Designing a minibinder against a conjugal transfer protein

The site on this conjugal transfer protein from Enterobacteriaceae is a helical surface where charged and polar side chains mingle with hydrophobic ones. A binder, here a helical protein of 70 residues, must cover the greasy parts while making up for the water it strips from the polar ones.

Target sequence: MKRIIYCVMFFLSLFQSISFANTKEFDDGIKLVCNNTGGERDKVCSQYIKNLISTAIDQGKISYLCDEWSKKGHDVTKEQRCIDAKEFELYFNKK

Starting binder: SLLELMARNARLMYRAARNGDASGETRRRFEETFRLVIEEYRDSGDLDPEERRYFREFVRAYRRYRRLRQ

All structures and effects described here come from a structure prediction model, and real binding may differ. Each mutant is made from the best design so far, called the template, and compared with it. Swaps are always in the binder.

1. What happens when L12→A and Y41→F are combined? L12, in helix 1, has no steady partner, while Y41, in helix 2, leans on target R41. The pair is predicted to diminish binding, and the mutant cannot be placed with confidence. Losing leucine's bulk or tyrosine's hydroxyl could be responsible.

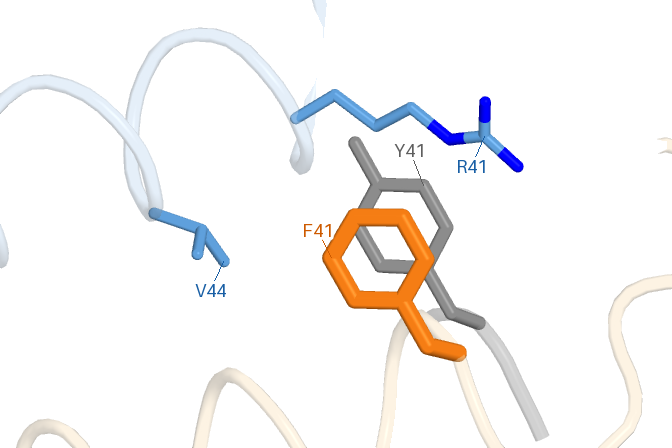
Y41→F near target R41 and V44, with the old side chain gray, the new one orange and target residues blue. Only one of the repeated predictions is pictured each time, with dashes for its possible hydrogen bonds; the description keeps to bonds found in a majority of the models.

2. How does T26→Q fare? In helix 2, T26 rests against target S54 and hydrogen-bonds to target D58. The modelled interface deteriorates, leaving no reliable pose. Glutamine can also donate hydrogen bonds, but is probably too long for a spot that threonine's hydroxyl already reaches.

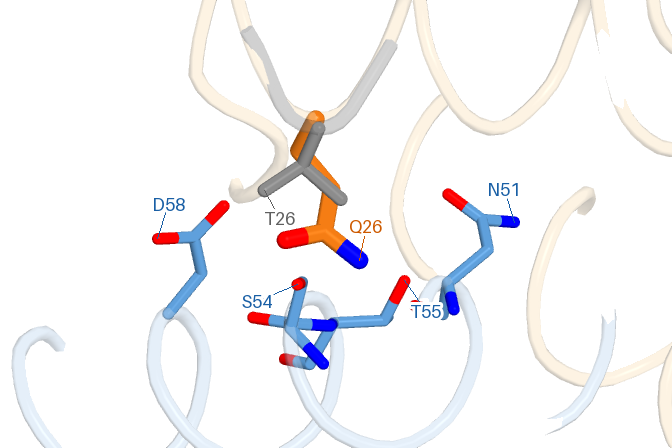
T26→Q, laid onto the earlier design's pose, with target N51, S54, T55 and D58.

3. What does T33→G do? This helix 2 threonine lies against target Q47. The swap is predicted to diminish binding, and the binder's position becomes uncertain. Glycine offers no side chain to Q47 and may also loosen the helix.

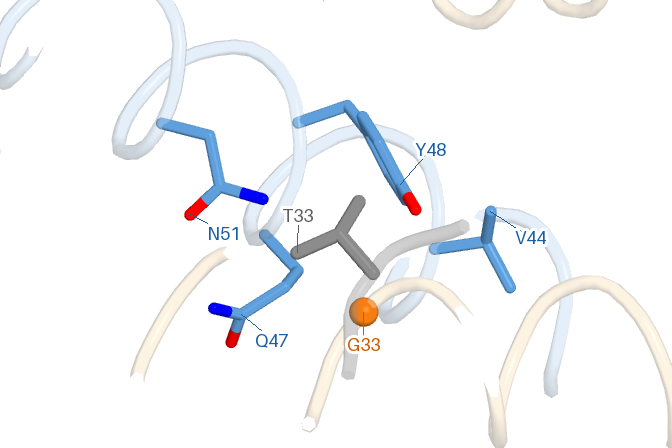
T33→G with target V44, Q47, Y48 and N51.

4. What follows from D21→N with F58→R? Loop residue D21 touches target I62 and R81; F58, in helix 3, makes no lasting target contact. The modelled interface deteriorates, and no convincing arrangement emerges. Arginine may disturb the binder's own packing, though its effect cannot be separated from that of removing the charge at 21.

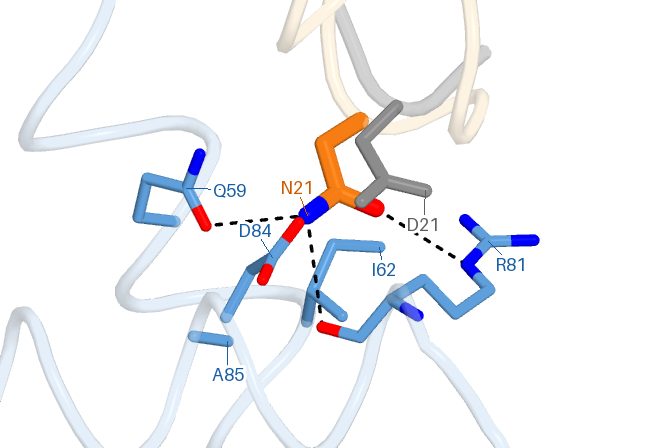
D21→N with target Q59, I62, R81, D84 and A85.

5. How do N9→V, E40→Y and S44→A work together? N9, in helix 1, meets target Y48. E40, in helix 2, forms a salt bridge with target R41, to which loop residue S44 hydrogen-bonds. Predicted binding diminishes, with no trustworthy pose. Removing two polar partners of R41 is a plausible cause, but the valine could also contribute.

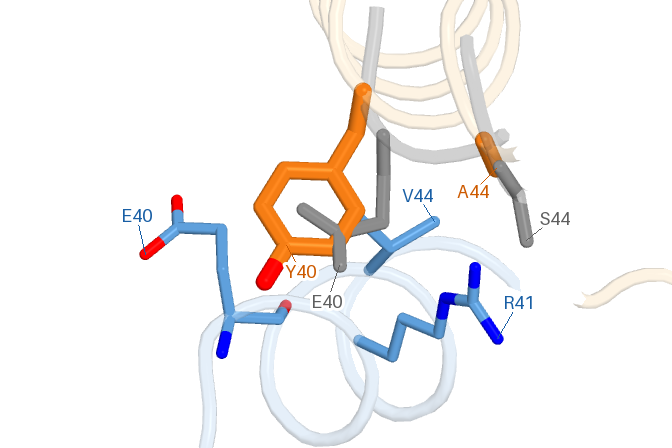
E40→Y and S44→A with target E40, R41 and V44.

6. What is the effect of A10→R? A10 sits in helix 1 without a regular target contact. The modelled interface deteriorates, and the docking is uncertain. The contacts offer no explanation, though a long, charged side chain might crowd its neighbours.

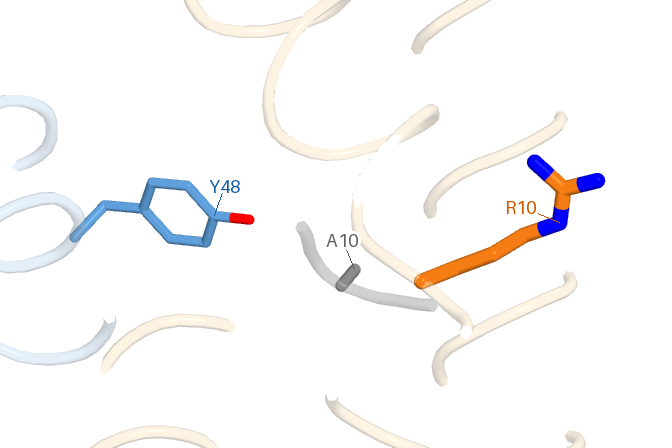
A10→R near target Y48.

7. What comes of N19→R? N19, in helix 1, hydrogen-bonds to target D84. Predicted binding is about the same, so the starting design remains the template. Arginine makes a salt bridge with D84, which perhaps only repays the cost of desolvating and ordering a flexible, charged side chain.

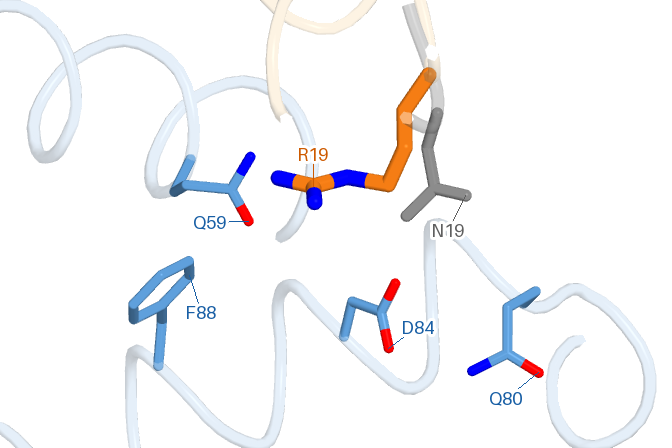
N19→R with target Q59, Q80, D84 and F88.

8. What do N9→Q, R29→N and V37→A do as a set? N9 touches target Y48; in helix 2, R29 lies against target N51 and V37 grazes target V44. The modelled interface improves, and this mutant becomes the template.
Q9 contacts target Y48 and L52 and hydrogen-bonds to target N51 and T55. N29 stays against N51 and adds a backbone-mediated hydrogen bond with target Q47, while A37 still only grazes V44. Binder T26 gains hydrogen bonds, although T33 leaves Q47. The richer polar network probably helps, but no single swap can be credited.

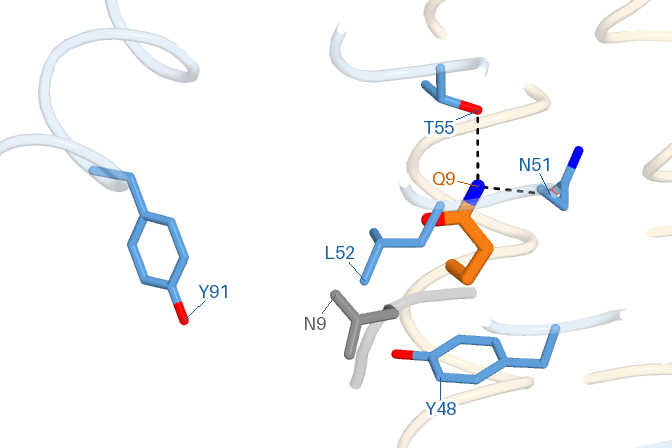
N9→Q with target Y48, N51, L52, T55 and Y91.

9. How does the template respond to D21→L and E40→D? D21 touches target I62 and now forms a salt bridge with target R81, as binder E40 does with target R41. Together the swaps are predicted to diminish binding. L21 contacts target Q59, I62, R81 and D84, while D40 keeps its salt bridge but lies near the like-charged target E40. Covering charged residues with leucine may be costly, and so may the shorter acid.

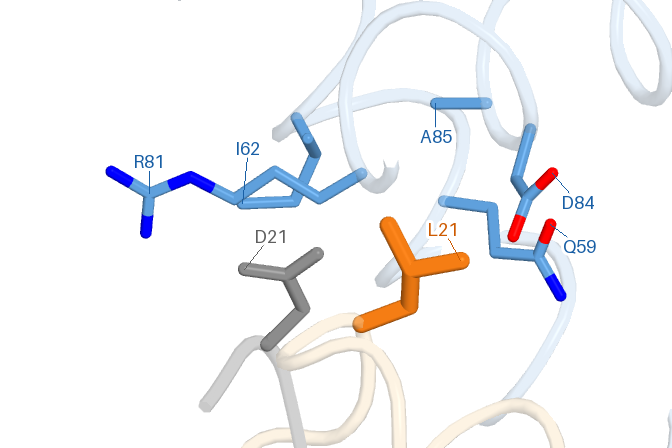
D21→L with target Q59, I62, R81, D84 and A85.

10. What about D21→S alone? Again the outgoing aspartate touches target I62 and pairs with target R81. This swap is predicted to boost binding and is carried forward. S21 keeps the I62 contact and hydrogen-bonds to target Q59 through both side-chain and backbone interactions. A small hydroxyl seems to suit this loop better than the salt bridge does.

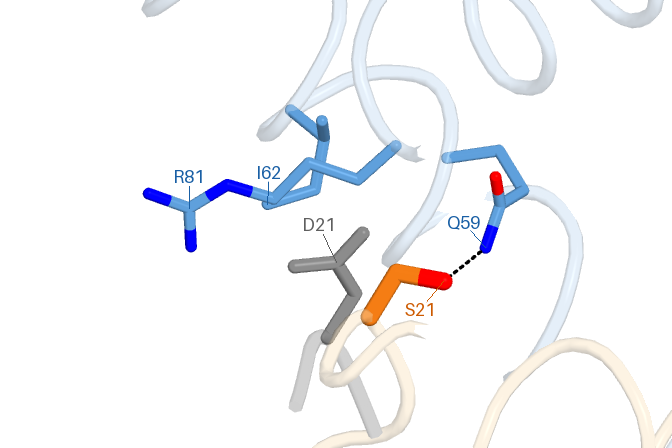
D21→S with target Q59, I62 and R81.

11. Where does M6→F lead? M6, in helix 1, covers target V44 and Y48. The modelled interface deteriorates. Phenylalanine touches the same pair, but binder L2 loses contact with both, suggesting that the rigid ring pushes its neighbour off this hydrophobic patch.

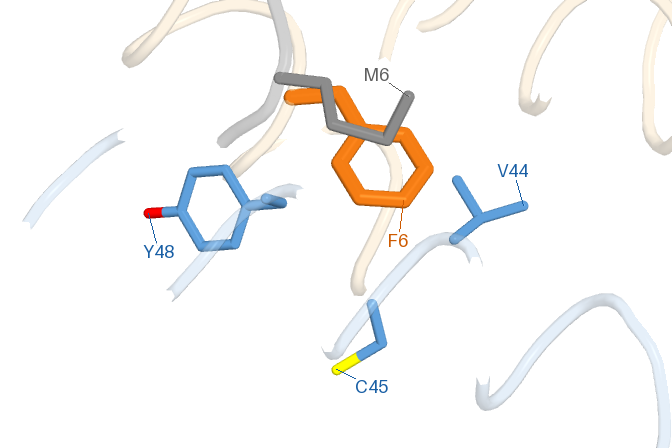
M6→F with target V44, C45 and Y48.

12. What does T26→H bring? T26 now has hydrogen bonds with target N51, S54 and D58 and nestles against target S54 and T55. Predicted binding diminishes sharply. H26 hydrogen-bonds to T55 and D58 but no longer to N51 or S54, and binder L12 and E40 lose contacts too. Like glutamine, histidine is probably too large here, and it may shift the whole helix.

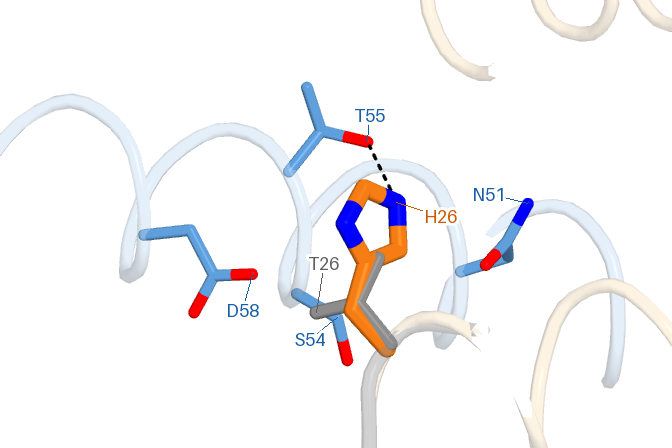
T26→H with target N51, S54, T55 and D58.

13. How does A16→L turn out? A16, in helix 1, only skims target Q59. The modelled interface improves, giving a new template. Leucine lightly brushes target T55, Q59, D84 and F88, although binder S21 loses its side-chain hydrogen bond to Q59. Filling space beside the aromatic ring is a possible reason, but such faint contacts leave it uncertain.

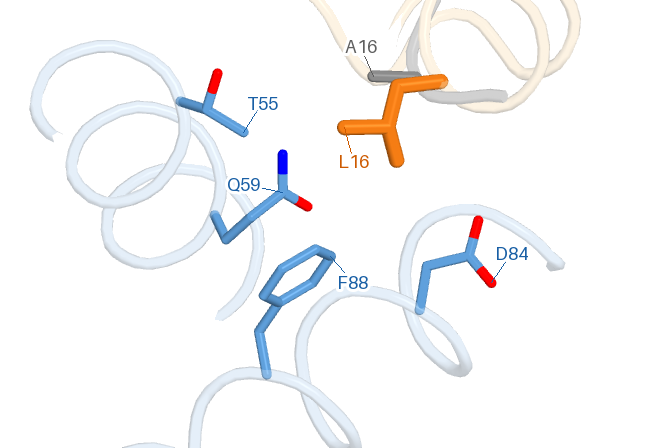
A16→L with target T55, Q59, D84 and F88.

14. And M6→L? The methionine still lies across target V44 and Y48. The swap is predicted to boost binding and joins the template. Leucine keeps both partners, and binder T33 replaces E32 against target Q47. The contacts say little about why; leucine may fit with less flexibility than methionine and less bulk than phenylalanine.

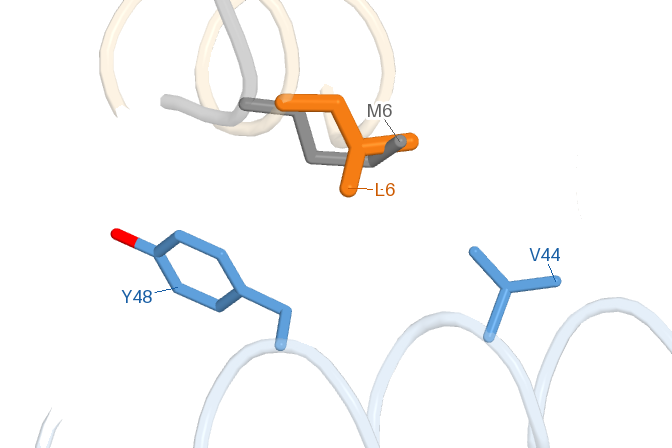
M6→L with target V44 and Y48.

15. What does S44→A do on its own? The loop serine hydrogen-bonds to target R41. The modelled interface is essentially unchanged, and the template keeps serine. Alanine hardly reaches R41, so that bond appears dispensable here, perhaps because binder E40 and D46 also attend to the arginine.

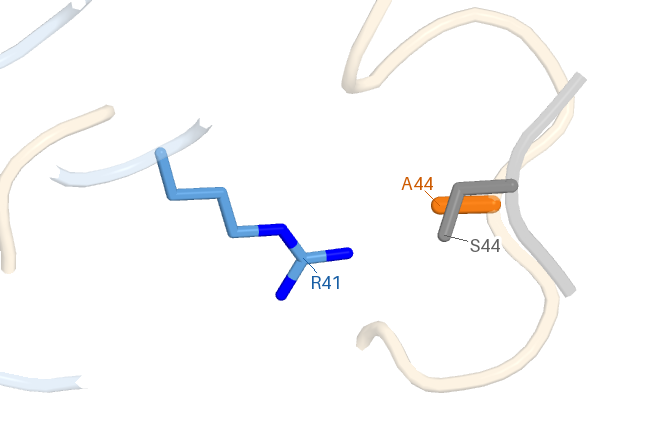
S44→A beside target R41.

16. What results from L2→I with A22→V? L2, in helix 1, touches target V44, C45 and Y48, while loop residue A22 just brushes target D58. Together they are predicted to boost binding, and both are kept. I2 retains C45 and Y48, and V22 remains marginal. Binder E32 regains target Q47 and binder E40 adds a backbone-mediated bond with target R41, while N19 loses its bond to target D84. These shifts neither explain the gain clearly nor assign it to one swap.

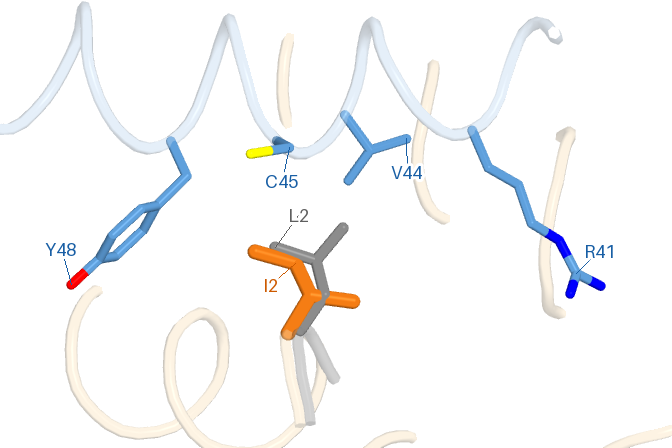
L2→I with target R41, V44, C45 and Y48.

17. What changes with L16→E? L16 by now rests against target Q59 and F88. The modelled interface deteriorates. Glutamate hydrogen-bonds to Q59 but gives up F88, and binder S21 loses its backbone-mediated bond with Q59. A charge is probably a poor substitute for hydrophobic cover, especially near the acidic target D84.

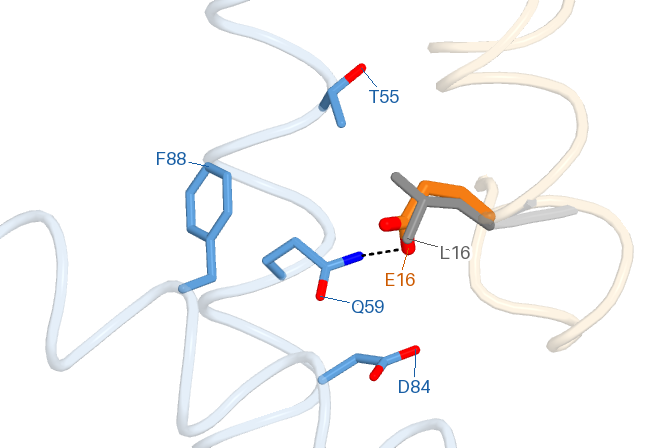
L16→E with target T55, Q59, D84 and F88.

The best design is mutant 16, which carries L2→I, M6→L, N9→Q, A16→L, D21→S, A22→V, R29→N and V37→A. Its modelled interface is confidently placed and greatly improved over the start.

Final binder: SILELLARQARLMYRLARNGSVSGETRRNFEETFRLAIEEYRDSGDLDPEERRYFREFVRAYRRYRRLRQ

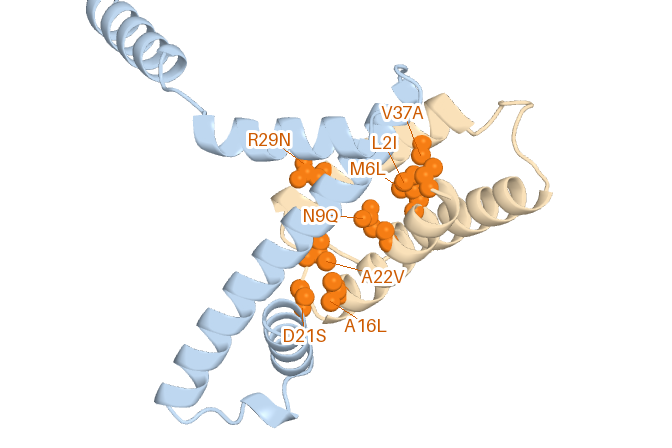
The final complex, with the target pale blue, the binder pale orange and side chains that differ from the start as orange spheres.

What does this target want from a binder? The predictions favor aliphatic side chains on helix 1: isoleucine at 2 and leucine at 6 over the patch formed by target V44, C45 and Y48, and leucine at 16 against target Q59 and F88. Glutamine at 9 also meets target Y48, though it arrives with other swaps.

Along the polar stretch, they favor small hydroxyl side chains: S21 by target Q59, S23 by target D58, T26 by target S54 and D58, and T33 by target Q47 and N51. Binder E40, Y41 and D46 surround target R41, with D46 supplying the final salt bridge, although none of the three is tested alone.

The predictions argue against larger side chains at 26, phenylalanine at 6, glycine at 33, arginine at 10 and glutamate at 16. A salt bridge is no guarantee of better predicted binding, since adding one at 19 changes little and trading one for serine at 21 helps.